The starting design is a 94-residue helical minibinder directed at hydroxymethylglutaryl-CoA reductase from a Chloroflexota bacterium, and it meets the target mainly through its second helix. The target sequence shown may be just one domain of the enzyme. All structures and binding outcomes described here come from computation, not from measurement.

Target sequence: MLLIPPALLSKLYVKGSLNCSPENSEFKLKNVLAPSTIIGFEKVEVDGAPYPLDKVLLSKKNSVRLAASVTPQAPFLLNINEEVKVTLEGLKLSPGFHRIALHLESKEVGEVEIPVEDTVWES

Starting binder sequence: MSEYEEFFENQIRILRERLEEDPEAAAIAFASMYIVFEMGIRGKIEISEELLERMYEAYRALADNDHPVAREFREDARPLLRALERRLRELRRR

Folding the sequences together gives this model.
């Protein structure tokens, strides 16, 4: 079995979508790669530090779910061309470069890391 | 059994033919085929021997290409090429 390099998964990130408000930070992923059944989140990191999964929201169309609620029994489906908005509640990001990493498990390919890297600009 | 064959054929075409005019689409095609091939290794989908051969040739051609996108993925392509060779040998044994 091949380990999927995180650099390949960076293609999921919608470039420029990292957006920071006074209360929250958010970004978008678009599944341009392969159908995915997410069965759990291992961790979410912001600039190398863990972020609580019960403050991470996944928004798709008309539904919102906590990353902490995703299990093999209650999976999160992301089909080709679907977008998901990821919201980190309470996260404030200073202007500058930031790296967010989503560590999750796919039913199809196992453990993966999705890197999200972008620059937050002073408004 | 071949639900992904049309998808793979399109990604191979993009990688071979559109690298110069749309390098981002080619990079996405590279990443997409990598993941779908891994799904095949894990038994989640079936990939025909013919399609595996075409994937192998496409990735091998990419490994020798000097385009910046091809160079970016060269190191990732080496393990994939070895896995494709191994899978093709397995399918050809009696």
């Amino acid at each position: 079995m091949l380990l999927i390099p995180p650099a390949l998964l960076s293609k999921l990130y919608v470039k420029g979508s990292l957006n920071c408000s006074p209360e929250n930070s958010e970004f978008k992923l678009k599944n341009v790669l392969a159908p995915s059944t997410i069965i759990g989140f291992e961790k979410v990191e912001v600039d190398g530090a863990p972020y609580p999964l019960d403050k991470v929201l996944l928004s798709k169309k008309n539904s919102v779910r906590l990353a902490a609620s995703v299990t093999p029994q209650a999976p999160f489906l992301l089909n080709i061309n679907e977008e998901v908005k990821v919201t980190l509640e309470g996260l404030k990001l200073s202007p500058g470069f930031h790296r967010i990493a989503l560590h999750l498990e796919s039913k199809e390919v196992g453990e993966v890391e999705i890197p999200v890297e972008d620059t937050v600009w002073e408004s | 059994m071949s639900e992904y064959e049309e998808f793979f054929e399109n990604q191979i075409r993009i990688l071979r033919e559109r690298l110069e005019e749309d390098p981002e689409a080619a990079a996405i095609a590279f990443a997409s085929m990598y993941i779908v091939f891994e799904m095949g290794i894990r038994g989640k989908i079936e990939i025909s021997e013919e399609l595996l051969e075409r994937m192998y040739e496409a990735y091998r051609a990419l490994a020798d290409n000097d385009h910046p996108v091809a160079r970016e993925f060269r190191e990732d392509a080496r393990p994939l090429l070895r896995a494709l060779e191994r899978r093709l040998r397995e399918l050809r044994r009696r």

On the binder's helix 2, F30, A31, Y34, I35, F37 and E38 lie along the target's largely hydrophobic N-terminal stretch, from M1 to L8. Binder I28, S32 and I35 reach the target loop around L33, while binder E24 forms a salt bridge with target K11. Farther along, binder M39, R42 and K44 meet the target's E108 and V109. Helix 4 adds F73, D76 and A83 against the N-terminal stretch, and Y4 of helix 1 rests on target P35. This design is the current lead at the outset, and every change is numbered on the binder.

The first mutant combines S to A at position 32 with R to H at position 42, and it is predicted to diminish binding greatly. Alanine still touches target L33 but lacks the hydroxyl that hydrogen-bonded to its backbone. The shorter histidine loses arginine's packing on target M1 and V109, along with the hydrogen bond to the V109 backbone. Either loss could be responsible.

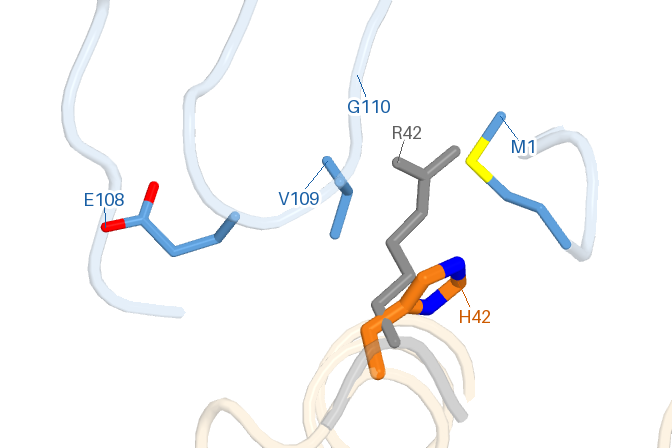
R to H at position 42 near target M1, E108, V109 and G110, with the old side chain gray, the new one orange and target residues blue. Each close-up shows one of several predicted models, with close polar atoms joined by dashes; the discussion ignores those that don't recur across predictions.

Changing A to W at position 31 is predicted to diminish binding. Alanine sits against target L8, and tryptophan reaches P5 as well, but the binder shifts. Binder F30 loses target L8, and binder Y34 loses both target I4 and its hydrogen bond to the L3 backbone. The large ring seems to gain contact at its neighbors' expense.

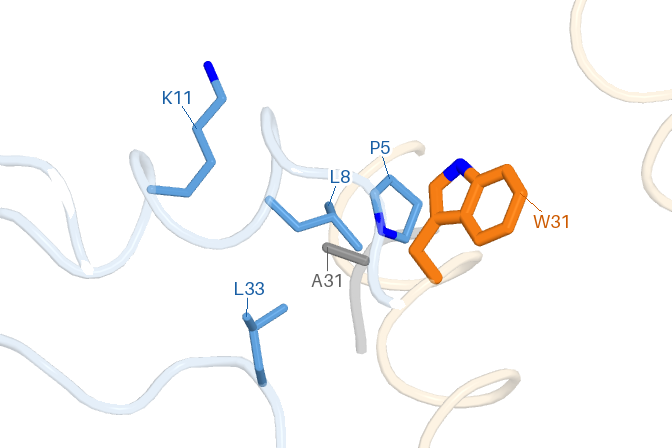
A to W at position 31, with target P5, L8, K11 and L33.

With A to L at position 31, the mutant is predicted to diminish binding sharply. No reliable bound arrangement emerges, so there are no new contacts to inspect. Taken with tryptophan, this suggests that the space beside target L8 suits a small side chain.

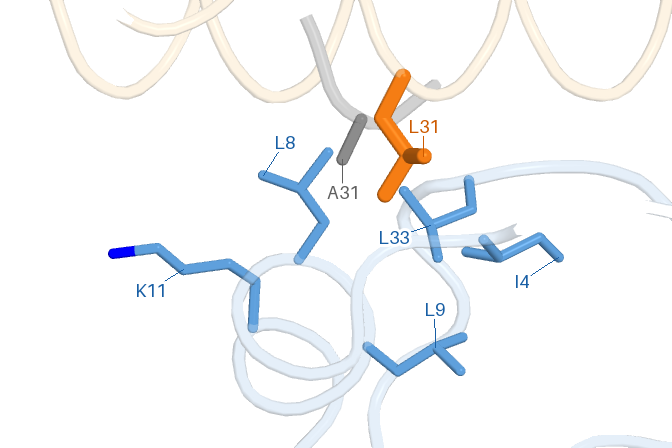
A to L at position 31, with target I4, L8, L9, K11 and L33.

Next, E to P at position 38 is predicted to diminish binding. Glutamate lies against target M1, L2 and V109 and hydrogen-bonds to the L2 backbone, whereas proline keeps only the packing on L2. Binder Y4 and M39 gain contacts, but Y34 and F37 leave target L2, and R42 loses its hydrogen bond. Proline has no backbone NH, so it may also distort helix 2.

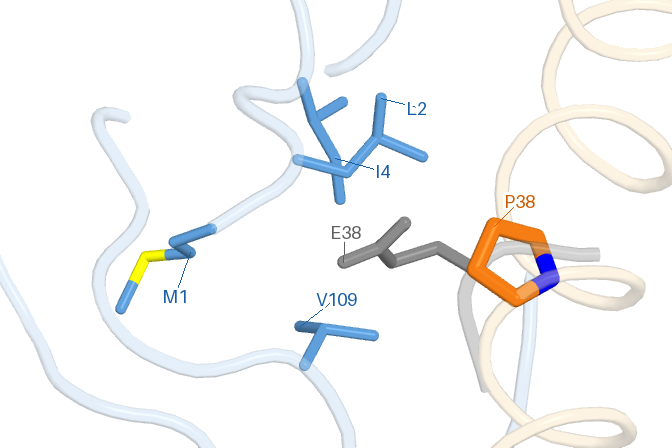
E to P at position 38, with target M1, L2, I4 and V109.

Pairing Y to W at position 34 with I to V at position 35 is predicted to diminish binding. Tryptophan preserves most of tyrosine's contacts, including the hydrogen bond to the target L3 backbone, but misses target I4. Valine, a carbon shorter than isoleucine, no longer reaches target L33. This mutant alone cannot separate the two effects.

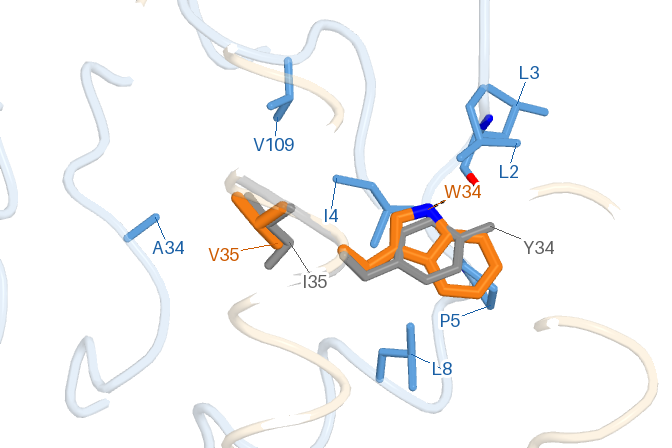
Y to W at position 34 and I to V at position 35, with target L2, L3, I4, P5, L8 and A34.

The combination of E to V at position 38 and F to Y at position 73 is predicted to boost binding. Valine gives up target M1 and the hydrogen bond to L2, but packs among L2, I4 and V109, a nonpolar setting that plausibly suits it better than a charged group. Tyrosine lies on target L8 as phenylalanine did. Binder R42 also leaves M1 and moves its hydrogen bond from the backbone of target V109 to that of E108. Both changes are carried forward in what is now the current lead.

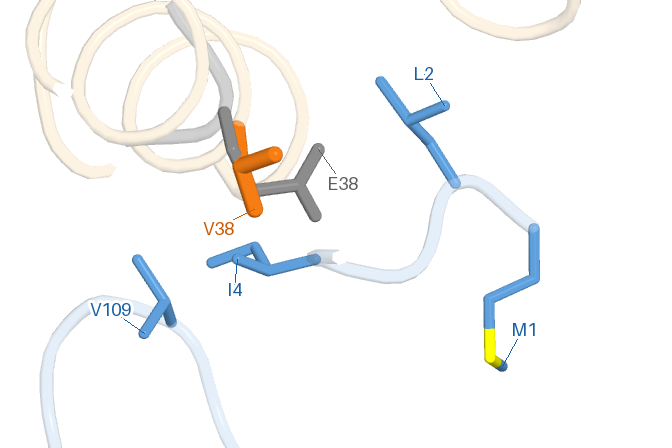
E to V at position 38, with target M1, L2, I4 and V109.

A mutant with Y to R at position 34 and V to M at position 38 is predicted to diminish binding greatly. The original side chains both pack on target L2 and I4, and with long, flexible replacements the binder cannot be placed with confidence. There are therefore no new contacts to show which change does the harm.

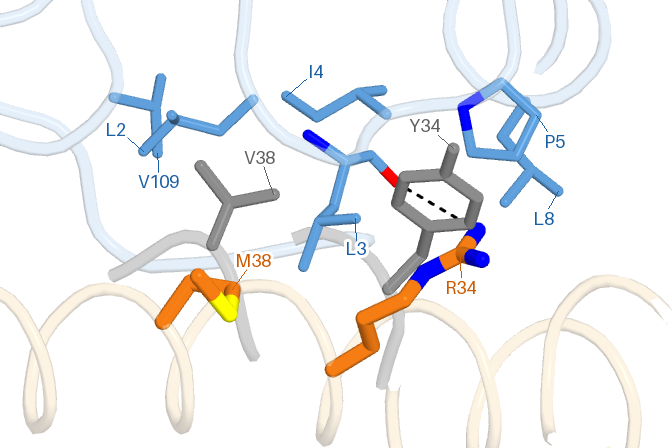
Y to R at position 34 and V to M at position 38, with target L2, L3, I4, P5, L8 and V109.

On its own, M to V at position 39 is predicted to diminish binding severely. Valine touches target E108 just as methionine does, while binder V38 loses target V109 and binder I41 gains target L2. These modest differences hardly explain so large an effect, though a short, branched side chain may support this end of the helix less well.

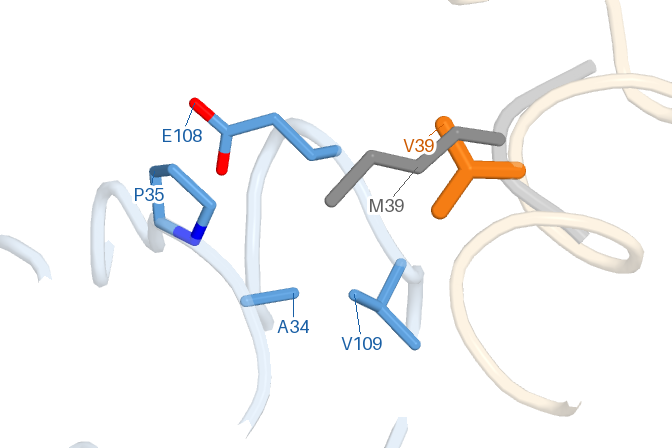
M to V at position 39, with target A34, P35, E108 and V109.

Together, M to L at position 39 and Y to M at position 73 are predicted to diminish binding greatly. Leucine keeps target E108 and adds V109, but methionine at 73 fails to hold target L8. Binder V38 again loses target V109, Y34 loses target I4, and R42 loses its hydrogen bond. Both replacements at 39 coincide with V38 leaving V109, hinting that unbranched methionine fits best, although position 73 may share the blame here.

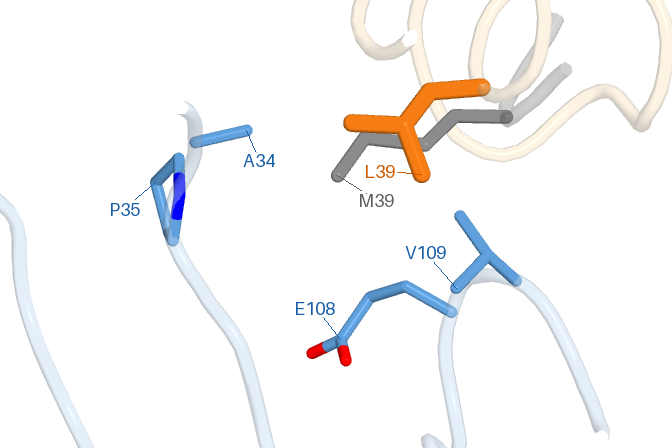
M to L at position 39, with target A34, P35, E108 and V109.

Changing E to F at position 24 is predicted to diminish binding. The salt bridge with target K11 disappears, and the ring finds no lasting partner. The far end of the interface also rearranges: binder Y34 and F37 leave target L2, Y34 loses its hydrogen bond, and V38 and R42 move onto target L3. The missing charge pair is the simplest explanation.

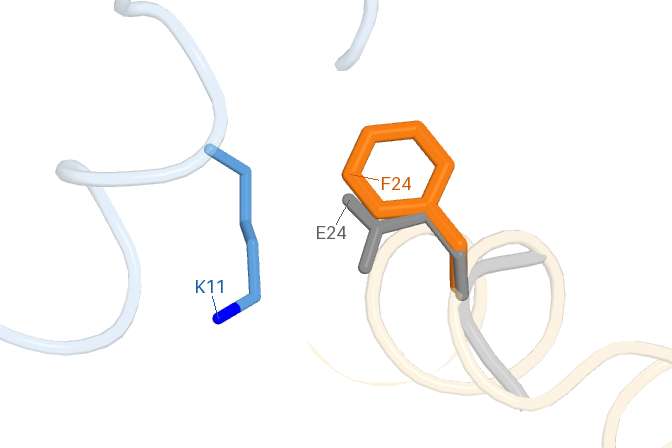
E to F at position 24, with target K11.

Tested alone, Y to R at position 34 is predicted to diminish binding greatly. Arginine retains the hydrogen bond to target L3 and the packing on P5 and L8, but loses L2 and I4. Binder D76 also leaves target P5. Evidently the hydrogen bond is not enough, and this hydrophobic patch probably favors a broad ring over a flexible, charged chain.

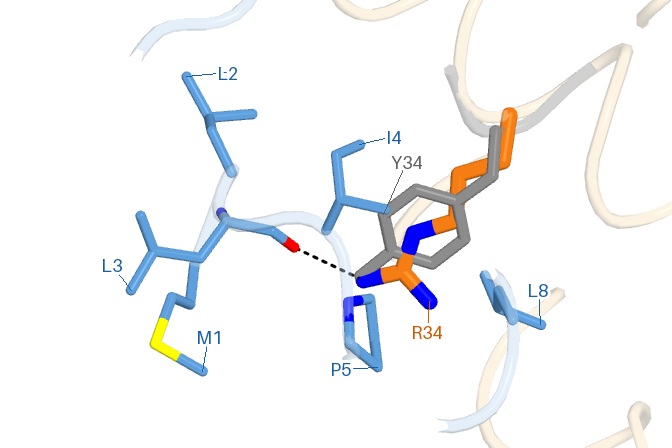
Y to R at position 34, with target L2, L3, I4, P5 and L8.

The mutant carrying A to T at position 31 and Y to F at position 34 is predicted to diminish binding markedly. Threonine keeps target L8 and adds L33. Phenylalanine, lacking the hydroxyl, cannot hydrogen-bond to target L3 and holds only P5 and L8, while binder F37 and V38 both leave target L2. Crowding at 31 and poorer anchoring at 34 are both plausible causes.

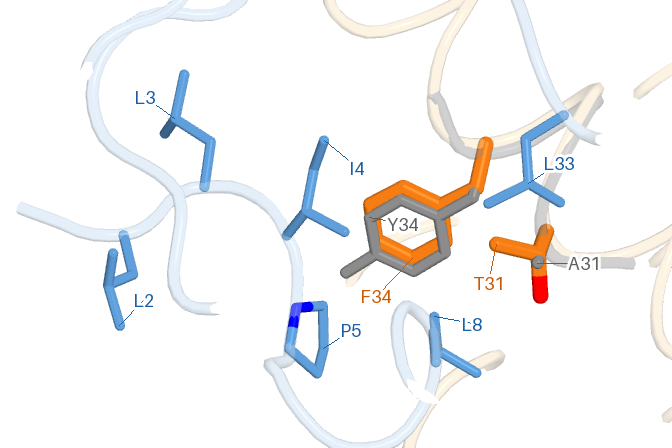
Y to F at position 34 and A to T at position 31, with target L2, L3, I4, P5, L8 and L33.

Combining Y to F at position 73 with A to G at position 83 is predicted to leave binding about the same. Either ring at 73 covers target L8, and glycine removes only a glancing contact with target L2. Binder Y34 and F37 leave L2, and Y34 loses its hydrogen bond, so not every lost contact carries a visible cost. The result hints that the earlier gain owes more to V38 than to Y73. The current lead stays as it is.

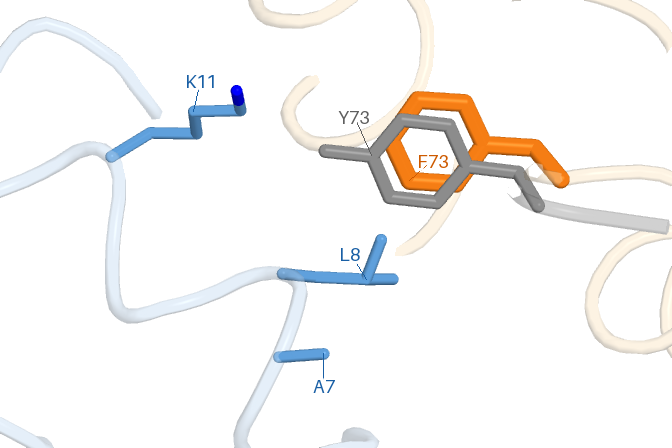
Y to F at position 73, with target A7, L8 and K11.

By itself, I to V at position 35 is predicted to have little effect on binding, and it is not adopted. Valine keeps target I4 and A34 and loses L33, a contact that appears dispensable. This points to W34 as the likelier problem in the earlier pair, though that mutant had a different parent.

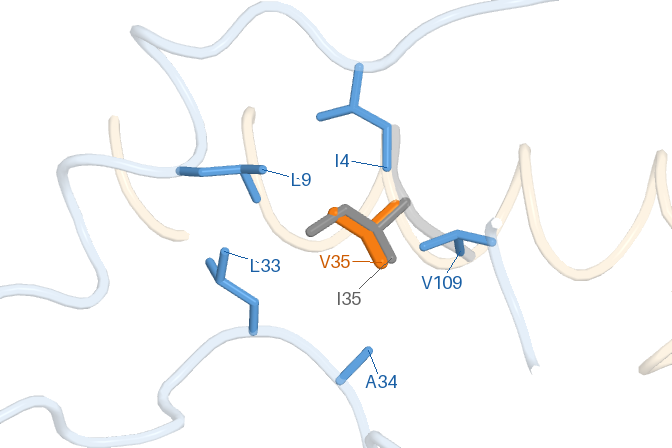
I to V at position 35, with target I4, L9, L33, A34 and V109.

Making K to R at position 44 along with L to V at position 80 is predicted to diminish binding. Arginine, in the loop after helix 2, keeps target E108 and adds packing and a backbone hydrogen bond at K107. Valine drops leucine's faint contact with target L2, and on the same helix binder Y73 and D76 lose target L8 and P5. A loosened helix 4 may outweigh the new hydrogen bond, but neither change is isolated.

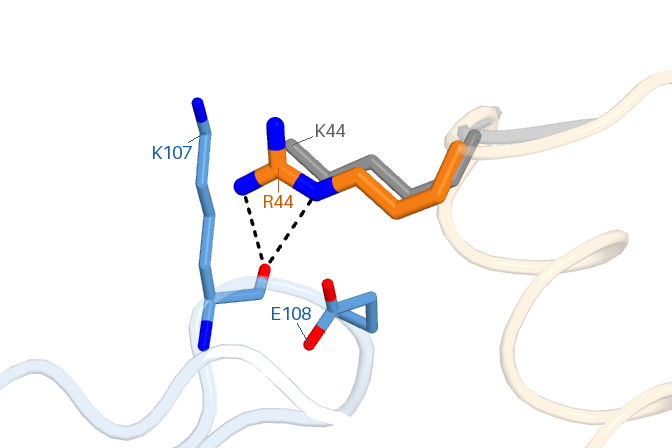
K to R at position 44, with target K107 and E108.

Changing K to Y at position 44 is predicted to leave binding essentially unchanged, so the current lead stands. Tyrosine keeps lysine's packing on target E108 and extends to K107. A positive charge thus seems unnecessary here, even beside a glutamate.

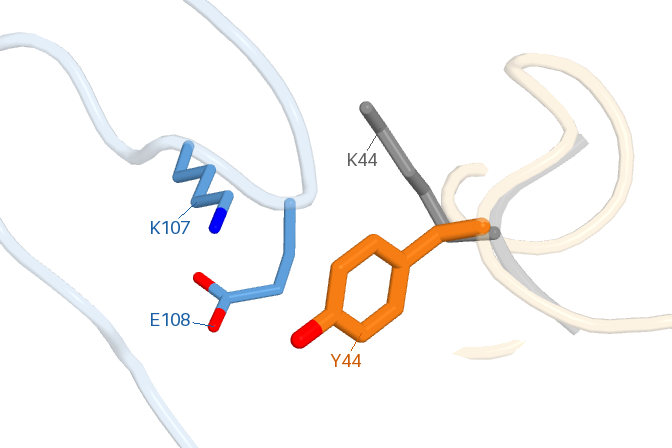
K to Y at position 44, with target K107 and E108.

With E to L at position 24, the mutant is predicted to diminish binding. Leucine cannot pair with target K11 and makes no persistent contact of its own. Since the other contacts hold, this is cleaner evidence than phenylalanine gave that the salt bridge contributes.

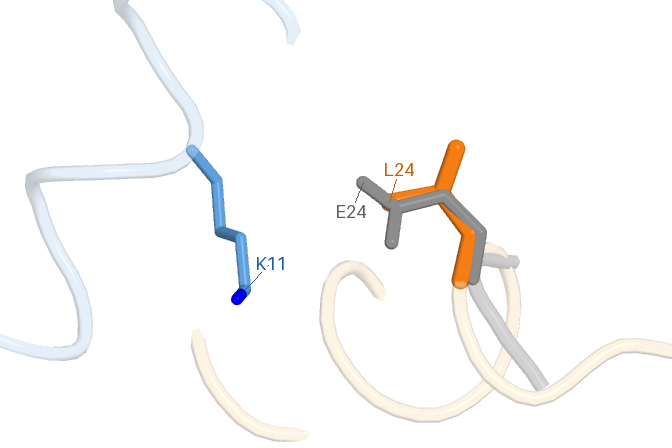
E to L at position 24, with target K11.

Changing D to Y at position 76 is predicted to boost binding. Aspartate on helix 4 touches only target P5, whereas tyrosine spreads across P5, A7 and L8 without displacing other contacts. Covering these nonpolar side chains with a ring in place of a carboxylate likely explains the gain, and the mutant becomes the current lead.

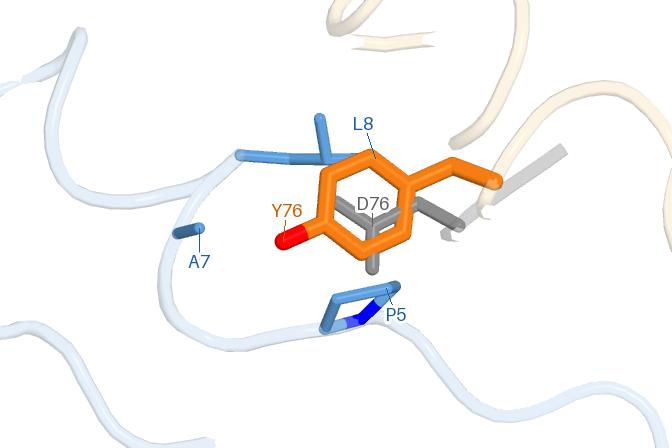
D to Y at position 76, with target P5, A7 and L8.

That mutant is the best design overall, and it is predicted to boost binding greatly relative to the start, with a confidently modelled interface. It carries E to V at position 38, F to Y at position 73 and D to Y at position 76.

Final binder sequence: MSEYEEFFENQIRILRERLEEDPEAAAIAFASMYIVFVMGIRGKIEISEELLERMYEAYRALADNDHPVAREYREYARPLLRALERRLRELRRR

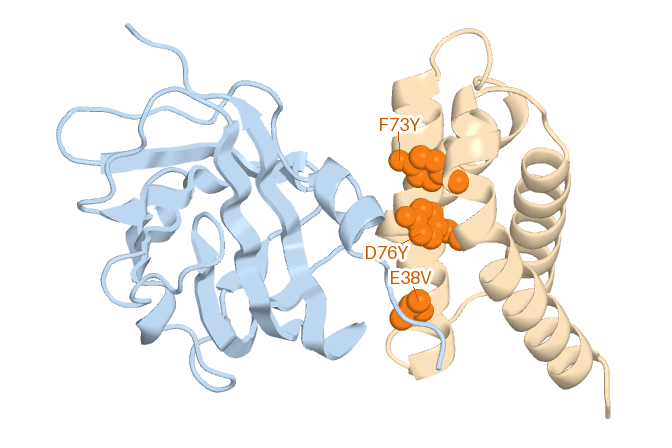
The whole final complex, with the target pale blue, the binder pale orange and the side chains that differ from the start as orange spheres.

For this target, the predictions favor close hydrophobic coverage of L2, I4, P5 and L8. On the binder, that means tyrosine at 34 in the center, a small alanine at 31, a compact valine at 38, an aromatic ring at 73 and tyrosine at 76. Around this core they favor glutamate at 24 opposite target K11 and methionine at 39 beside target E108. Serine at 32 and arginine at 42 hydrogen-bond to the target backbone and are worth keeping, although they were only tested together.

There is some latitude at binder position 35, which accepts valine, at 44, which accepts tyrosine, and apparently at 83. The predictions argue against bulk at 31, arginine at 34, proline at 38, branched side chains at 39 and hydrophobic replacements at 24. Added contact is favored where it covers the target's nonpolar surface and leaves the neighboring side chains in place.